# Side-chain swaps in an antibody Fv against a Streptomyces DUF4287 protein

The target was a DUF4287 domain-containing protein from Streptomyces.

Target sequence: MTDSVKGPASYFPSIEKKYGRPVAEWKDLIRSSPLTRHGELVTWLKTEHALGHGHANALVAHTLAEDNGR

Starting Fv, numbered sequentially along each chain: VH: EVQLQQSGPVLVKPGASVKISCKASGYTFTSHTIHWVRQSNGKSLEWIGRIYPGSGDTSYKHNFKDKASLTVDKSSSTAYMELHSLTSEDSAVYYCAREALAYWGQGTTLTVSS VL: QAVVTQESALTTSPGETVTLTCRSSTGIVEDEQIVNWVQEKPDHLFTGLIAGTDNRFPGVPARFSGSLIGDKAALTITGAQTEDEAIYFCALAYNAHIVFGGGTKLTVL

Folding the sequences together gives this model.
Amino acid sequence: MTDSVKGPASYFPSIEKKYGRPVAEWKDLIRSSPLTRHGELVTWLKTEHALGHGHANALVAHTLAEDNGR
Amino acid sequence: EVQLQQSGPVLVKPGASVKISCKASGYTFTSHTIHWVRQSNGKSLEWIGRIYPGSGDTSYKHNFKDKASLTVDKSSSTAYMELHSLTSEDSAVYYCAREALAYWGQGTTLTVSS
Amino acid sequence: QAVVTQESALTTSPGETVTLTCRSSTGIVEDEQIVNWVQEKPDHLFTGLIAGTDNRFPGVPARFSGSLIGDKAALTITGAQTEDEAIYFCALAYNAHIVFGGGTKLTVL
């Protein structure tokens, strides 16, 4: 079954293409972050890794939903 | 344990170039941005730029765009900063720091002297 | 570009609570910028303390806390200790860039 929200998952191919980094590596980065709140994580990806807002939001939303919805 | 080990002190003449290394250990090198920062003898810190080792993507402070070149060697988990066209005003201690500024190298003293 | 301003020096005593501030000329907005706090001890020993508003790095004592007070970031040391004597920098991260404040020299007497 898809464990991802369809909105975030629709971004994953463009994320991997634009930034040259697999989604799995983005998830590991988010999980290892010193930041914990959704908004902080999104802002951190935008400021430290130069992601666009939609891509950053999709990655964070997916990762937090995955860890919360197990 | 995360460690960032920098190359030793450097003394060069004006106009020279220098390459400072920052060897990372204790984490996945390709997954975390490396920042470069300098401190000029008791002055505040000045951000130079950053590199994401996984892609080689870089950003620089505007006044360092032509002064600094950041690279990585993934196989040795080492980040490099090359500084060009050095003047005495570039004399400082240079640091690498991992993203979010959590972990810092020990610093590399650069002296530019005639 | 933003100008980041900190107190140049503060003095406290062991056991006291002290607050260091970090102001940006454009104001600090939690959802647009990330504030990091860094400690410099003698011999150029730099250690990260806090990322974002209040996220302590592993190993940082609980007496260190971060907050936003209005449009300023604050680092509070609750029950200062003599080993907390250091220079404290705030760093404002935005647009893949970092701007450092001038640093606050904290003296604990």

All structures and binding effects described here were predicted by computation, and none was measured in an experiment.

## The heavy-chain loops near target Arg21

The first mutant, heavy-chain p.Tyr52Phe, ranked about the same as the starting design and was not kept. In CDR-H2, Tyr52 had hydrogen-bonded to target Arg21 and packed against Arg21 and His49. Phenylalanine, which lacks the hydroxyl, kept the packing and lost the bond, suggesting that this bond contributed little.

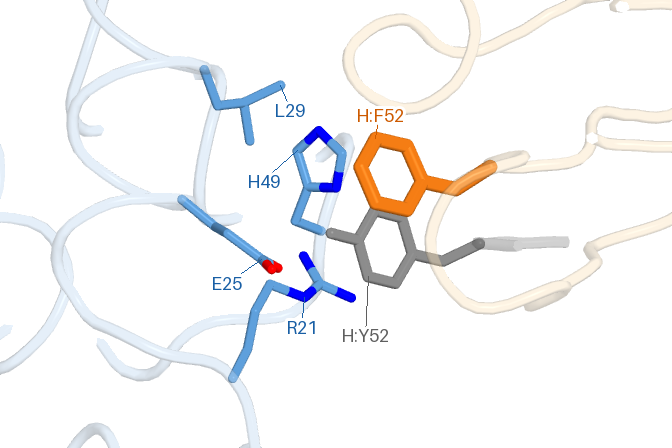
Heavy-chain p.Tyr52Phe beside target Arg21, Glu25, Leu29 and His49, with the old side chain gray, the new one orange and target residues blue. Only one of the repeated predictions is pictured each time, with dashes for its possible hydrogen bonds; only those that persist from model to model count as bonds in the text.

Heavy-chain p.Ser31Leu, in CDR-H1, was expected to enhance affinity and became the best design so far. The small serine had only grazed target Arg21, Leu29 and His49, whereas leucine packed against the helical target residues Glu25 and Asp28. Even charged residues have nonpolar stems, and leucine's longer reach probably let it rest on them. New hydrogen bonds also joined heavy-chain Tyr52 to target Glu25 and heavy-chain Glu99 to target Trp44.

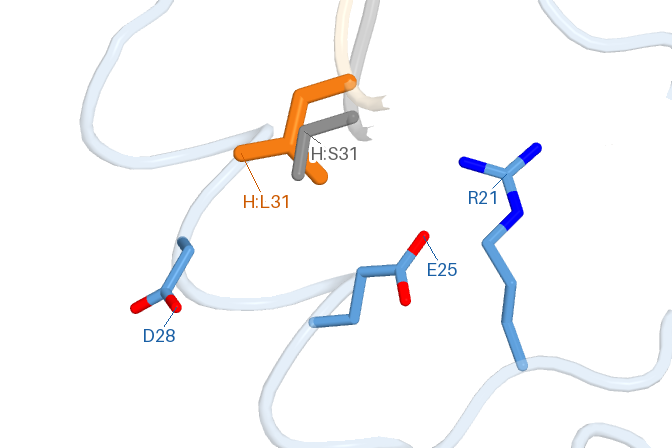
Heavy-chain p.Ser31Leu with target Arg21, Glu25 and Asp28.

## The loops around the target's Trp44 helix

With light-chain p.Glu32Asp, the ranking was essentially unchanged, and the swap was set aside. This CDR-L1 glutamate had only brushed target Thr43, and the shorter aspartate brushed Thr43 and Thr47. Keeping the same charge at such a peripheral position apparently left little to gain or lose.

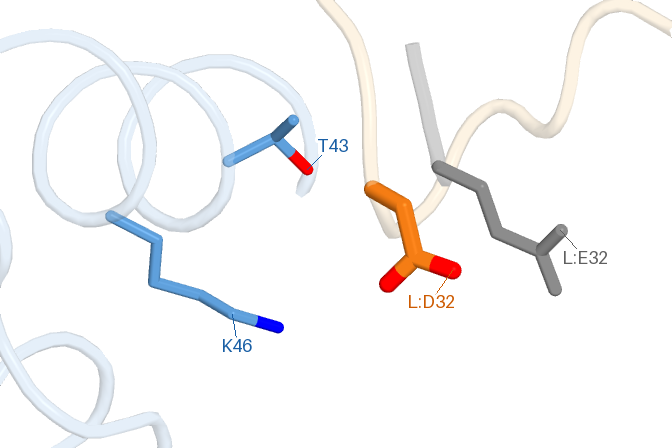
Light-chain p.Glu32Asp with target Thr43 and Lys46.

Heavy-chain p.Ala100Thr ranked worse than the best design so far and was dropped. Ala100, in CDR-H3, had made only faint contact with target Pro34 and Glu48. The mutant could not be placed reliably on the target, so its contacts offered no explanation. Threonine's branched, polar side chain may have been hard to fit where a methyl group had sat.

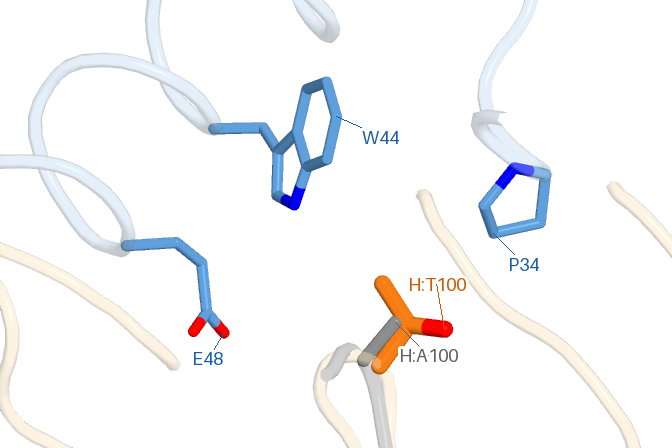
Heavy-chain p.Ala100Thr, laid onto the earlier design's pose, with target Pro34, Trp44 and Glu48.

The CDR-L1 swap light-chain p.Asp31Ile was expected to leave affinity about the same, so aspartate stayed. Both residues made a backbone hydrogen bond with target Thr43. Such a bond need not depend on the binder's side chain, which may explain why a hydrophobic residue could stand in for an acid.

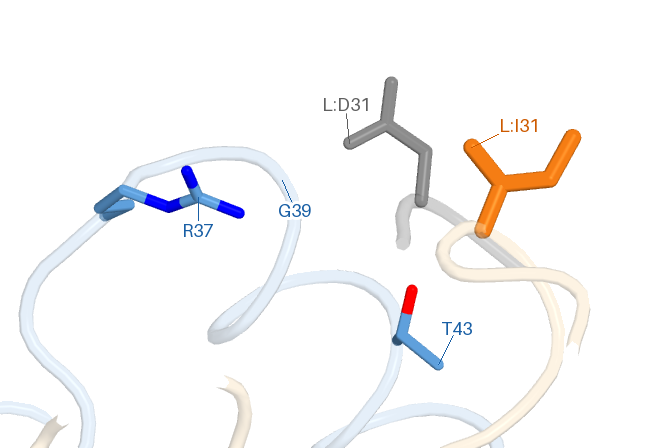
Light-chain p.Asp31Ile with target Arg37, Gly39 and Thr43.

Light-chain p.Ala93His ranked better and was carried forward alongside heavy-chain Leu31. In CDR-L3, alanine had scarcely reached target Thr47, while histidine packed against target Trp44. Its flat ring plausibly suited the broad surface of the tryptophan. The gain may also have come from across the Fv, where heavy-chain Ala100 now packed on Trp44 and heavy-chain Thr33 both packed against and hydrogen-bonded to target Glu48.

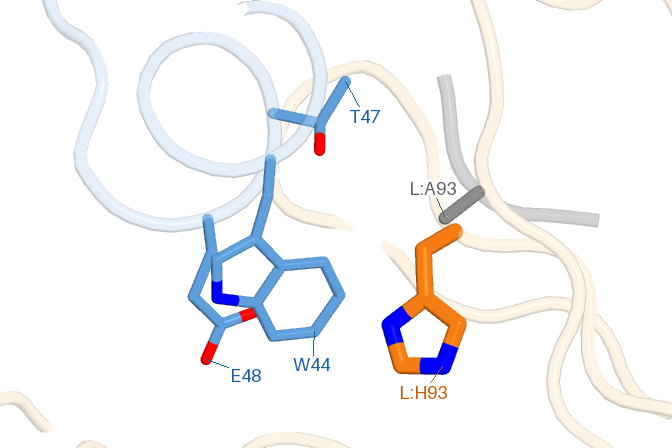
Light-chain p.Ala93His with target Trp44, Thr47 and Glu48.

At the same position, light-chain p.His93Ile was expected to reduce affinity sharply, and histidine was retained. Isoleucine packed against target Glu48 instead of Trp44. Heavy-chain Ala100 also left Trp44, forming a backbone hydrogen bond with Glu48, while heavy-chain Thr33 lost its bond to that glutamate. Taken with the alanine result, this suggested that the site needed histidine's shape or polarity more than mere bulk.

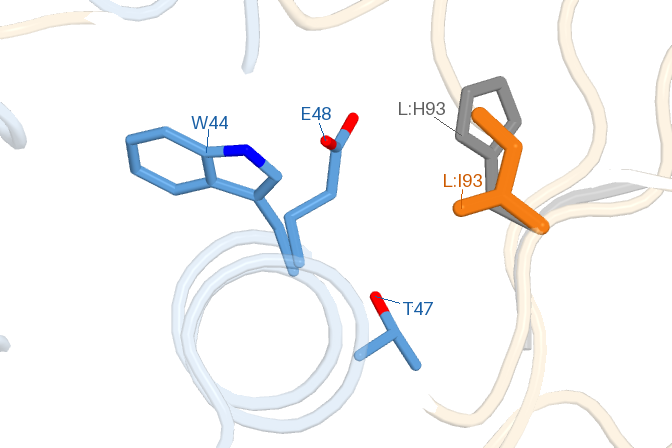
Light-chain p.His93Ile with target Trp44, Thr47 and Glu48.

## The target's Pro34 and Arg21 loops

Light-chain p.Phe57Ile ranked far worse and was discarded. Phe57, in CDR-L2, had packed on target Pro34, a common pairing in which an aromatic face lies against the proline ring. Isoleucine is also hydrophobic but offers no such face. No dependable pose emerged for this mutant, so the need for a ring remained an inference.

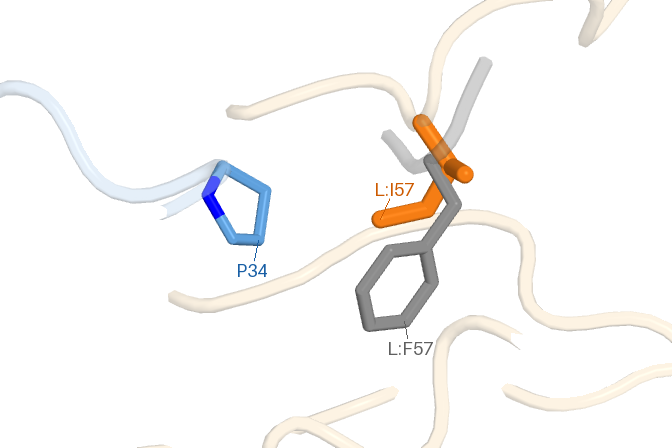
Light-chain p.Phe57Ile with target Pro34.

Heavy-chain p.Tyr52Ser ranked better, and serine joined the two earlier swaps in the best design so far. Tyrosine had hydrogen-bonded to target Arg21 and Glu25 and packed on Arg21 and His49, yet serine made no lasting contact with the target. The contacts therefore did not explain the gain. Since phenylalanine had earlier made no difference, one possibility was that either large ring hindered the fit of the neighboring loops.

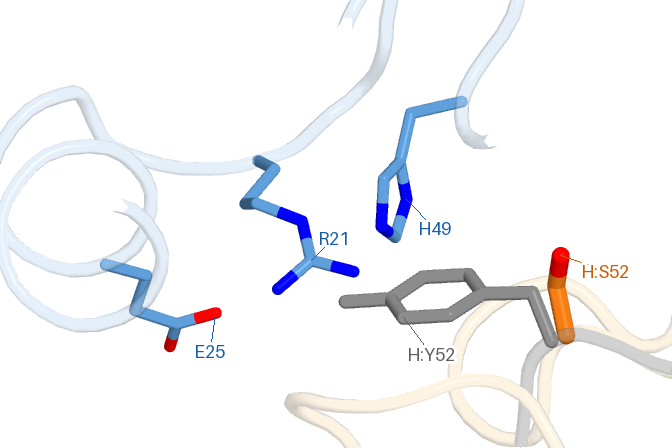
Heavy-chain p.Tyr52Ser with target Arg21, Glu25 and His49.

## The target helix from Glu40 to His49

Light-chain p.Ile34Phe was expected to reduce affinity greatly and was rejected. Ile34, in CDR-L1, had nestled against target Glu40, Thr43 and Trp44. Phenylalanine kept Trp44 but traded the others for Leu35. Light-chain His93 gained a hydrogen bond to target Glu48, but heavy-chain Thr33 lost its own, heavy-chain Ala100 came off Trp44, and light-chain Glu30 lost its salt bridge to target Arg37. The ring appeared to disturb a closely fitted site.

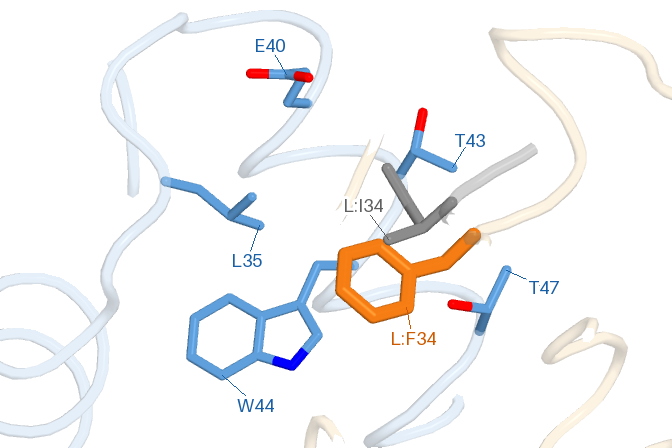
Light-chain p.Ile34Phe with target Leu35, Glu40, Thr43, Trp44 and Thr47.

Light-chain p.Ile34Leu also ranked far worse, leaving isoleucine in place. Leucine kept the packing on target Glu40, Thr43 and Trp44 and added Leu35, and new contacts formed elsewhere with target Arg37, Thr47 and Glu48. However, heavy-chain Leu31 lost its packing on target Glu25, Asp28 and Leu29. Leucine matches isoleucine in size but branches farther from the backbone, so both swaps suggested that the exact shape here helped seat the whole Fv.

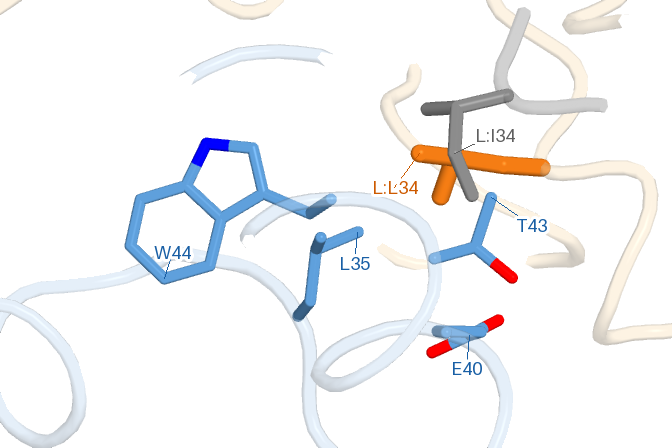
Light-chain p.Ile34Leu with target Leu35, Glu40, Thr43 and Trp44.

The ranking hardly moved with light-chain p.Asn95Asp, which was not adopted. Asparagine and aspartate at this CDR-L3 position both just skimmed target Thr47, so the added charge had no evident partner. Heavy-chain Glu99 stopped packing on target His49, at no apparent cost.

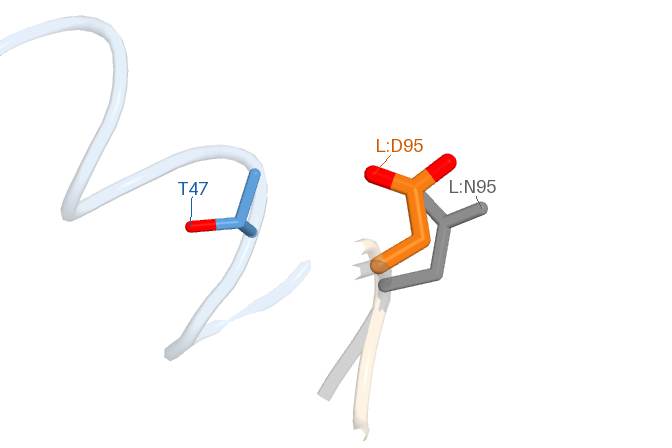
Light-chain p.Asn95Asp with target Thr47.

Heavy-chain p.Glu99Val was expected to reduce affinity and was not kept. In CDR-H3, Glu99 had hydrogen-bonded to target Trp44 and His49 and packed against both, as well as Glu48. Valine held no consistent target contact. Heavy-chain His32 also lost its packing on target Leu29, although heavy-chain His35 gained packing on Glu48. Glutamate's reach and ability to accept hydrogen bonds seemingly outweighed any repulsion from the nearby, like-charged Glu48.

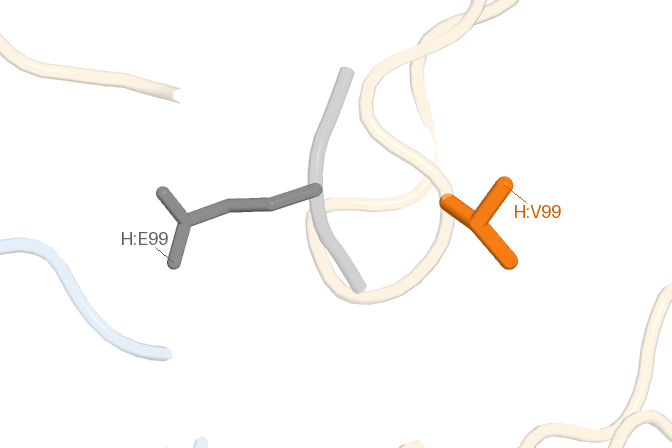
Heavy-chain p.Glu99Val, with the old binder laid onto the new pose and no target residue close enough to be drawn.

## The light-chain contacts around target Arg37 and Thr47

Light-chain p.Asn55Gly ranked level with the best design so far and was left out. This CDR-L2 asparagine had packed on target Pro34 and Leu35 and hydrogen-bonded to Thr36 and Glu40, while glycine merely grazed Pro34. Light-chain Glu30 and Ala51 gained packing on target Glu40 and Leu35, respectively, which may have compensated. Other polar contacts shifted too, including the loss of the salt bridge between light-chain Asp31 and target Arg37.

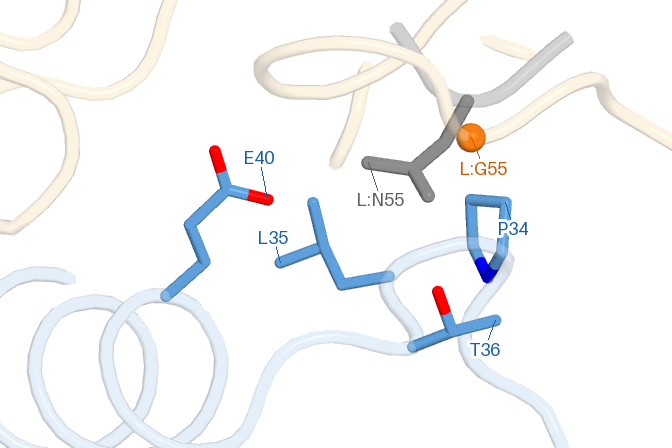
Light-chain p.Asn55Gly with target Pro34, Leu35, Thr36 and Glu40.

No real change in affinity was expected from light-chain p.Asn95Leu, and asparagine remained. Leucine only brushed target Lys46 and Thr47, and heavy-chain Glu99 again lost its packing on target His49. With amide, acid and hydrophobic side chains all faring alike, this position seemed too marginal to matter much.

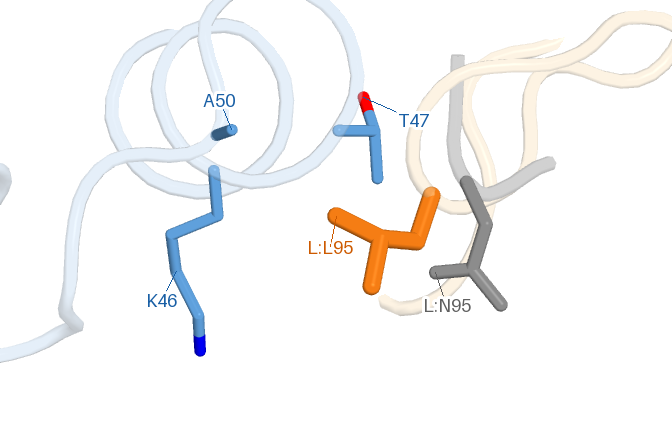
Light-chain p.Asn95Leu with target Lys46, Thr47 and Ala50.

Light-chain p.Asp31Glu ranked about the same and was passed over. By now, Asp31 formed a salt bridge with target Arg37, packed on Gly39 and lay near the like-charged Glu40. The longer glutamate packed against all of these without the salt bridge, while the backbone bond to target Thr43 persisted. A backbone bond between light-chain Ala96 and target Thr47 was lost. As with isoleucine earlier, the side chain's identity appeared to matter little.

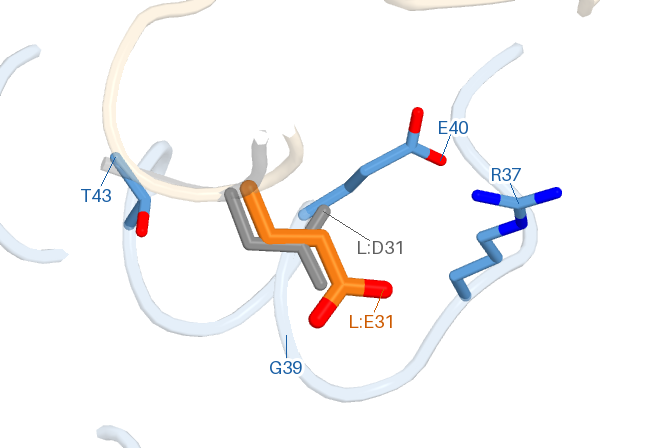
Light-chain p.Asp31Glu with target Arg37, Gly39, Glu40 and Thr43.

## The target's acidic residues Asp28 and Glu40

Heavy-chain p.Leu31Glu ranked far worse, so leucine was kept. Leu31 had packed on target Glu25, Asp28 and Leu29 and made a backbone hydrogen bond with Arg21. Glutamate lost these contacts and put a negative charge near Asp28. The bond from heavy-chain Thr33 to target Glu48 and the salt bridge from light-chain Asp31 to target Arg37 also disappeared. Serine had probably been too short for this patch, and glutamate, though long enough, was probably repelled.

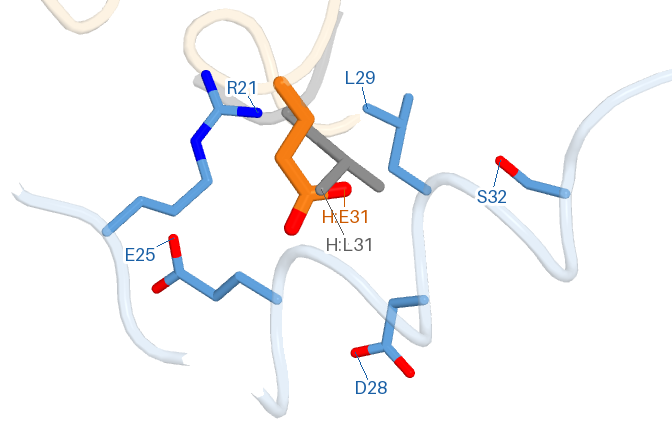
Heavy-chain p.Leu31Glu with target Arg21, Glu25, Asp28, Leu29 and Ser32.

Light-chain p.Thr53Lys, in CDR-L2, was expected to leave affinity largely unchanged and was not carried forward. Lysine kept threonine's backbone hydrogen bond with target Glu40 but formed no salt bridge, and nearby light-chain contacts shifted only modestly. Placing an opposite charge near an acid was apparently not enough, perhaps because the flexible lysine could remain in water.

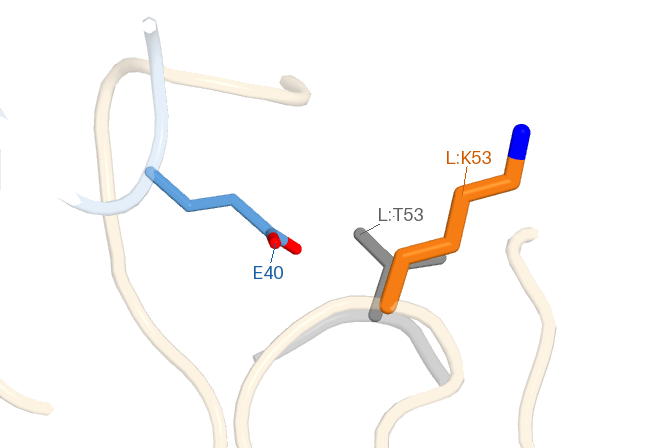
Light-chain p.Thr53Lys with target Glu40.

## What the predictions favor against this target

The best design overall combined heavy-chain p.Ser31Leu, heavy-chain p.Tyr52Ser and light-chain p.Ala93His. It ranked far better than the starting design, and its interface was predicted with moderate confidence.

Final Fv: VH: EVQLQQSGPVLVKPGASVKISCKASGYTFTLHTIHWVRQSNGKSLEWIGRISPGSGDTSYKHNFKDKASLTVDKSSSTAYMELHSLTSEDSAVYYCAREALAYWGQGTTLTVSS VL: QAVVTQESALTTSPGETVTLTCRSSTGIVEDEQIVNWVQEKPDHLFTGLIAGTDNRFPGVPARFSGSLIGDKAALTITGAQTEDEAIYFCALHYNAHIVFGGGTKLTVL

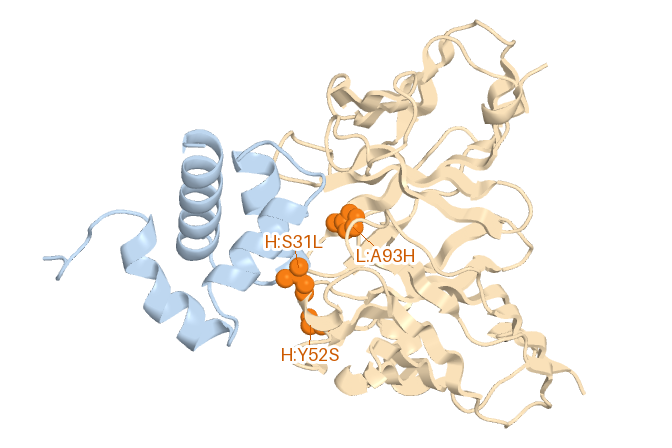
The whole final complex, with the target pale blue, the binder pale orange and the side chains that differ from the start shown as orange spheres.

The predictions favored close, well-shaped packing around target Trp44. Light-chain position 93 did best with a histidine ring, and light-chain position 34 needed isoleucine's particular branching. Heavy-chain Glu99 supplied a long hydrogen-bond acceptor for Trp44 and His49, while heavy-chain position 100 fared better with a small alanine than with threonine. Heavy-chain Thr33, His35 and Arg50 hydrogen-bonded to nearby target Glu48, although none was tested by a swap.

Elsewhere, the predictions favored an uncharged, hydrophobic leucine at heavy-chain position 31 against target Glu25, Asp28 and Leu29, and an aromatic ring at light-chain position 57 against target Pro34. At heavy-chain position 52, a small serine was preferred to an aromatic ring. Light-chain positions 31, 32, 53, 55 and 95 tolerated the swaps tried but gained nothing from them.

The predictions argued against placing an acid at heavy-chain position 31 beside target Asp28, replacing light-chain His93, light-chain Phe57 or heavy-chain Glu99 with a branched aliphatic residue, and reshaping light-chain Ile34, even to leucine. Above all, they favored side chains that fitted their own site while leaving both chains seated on the target.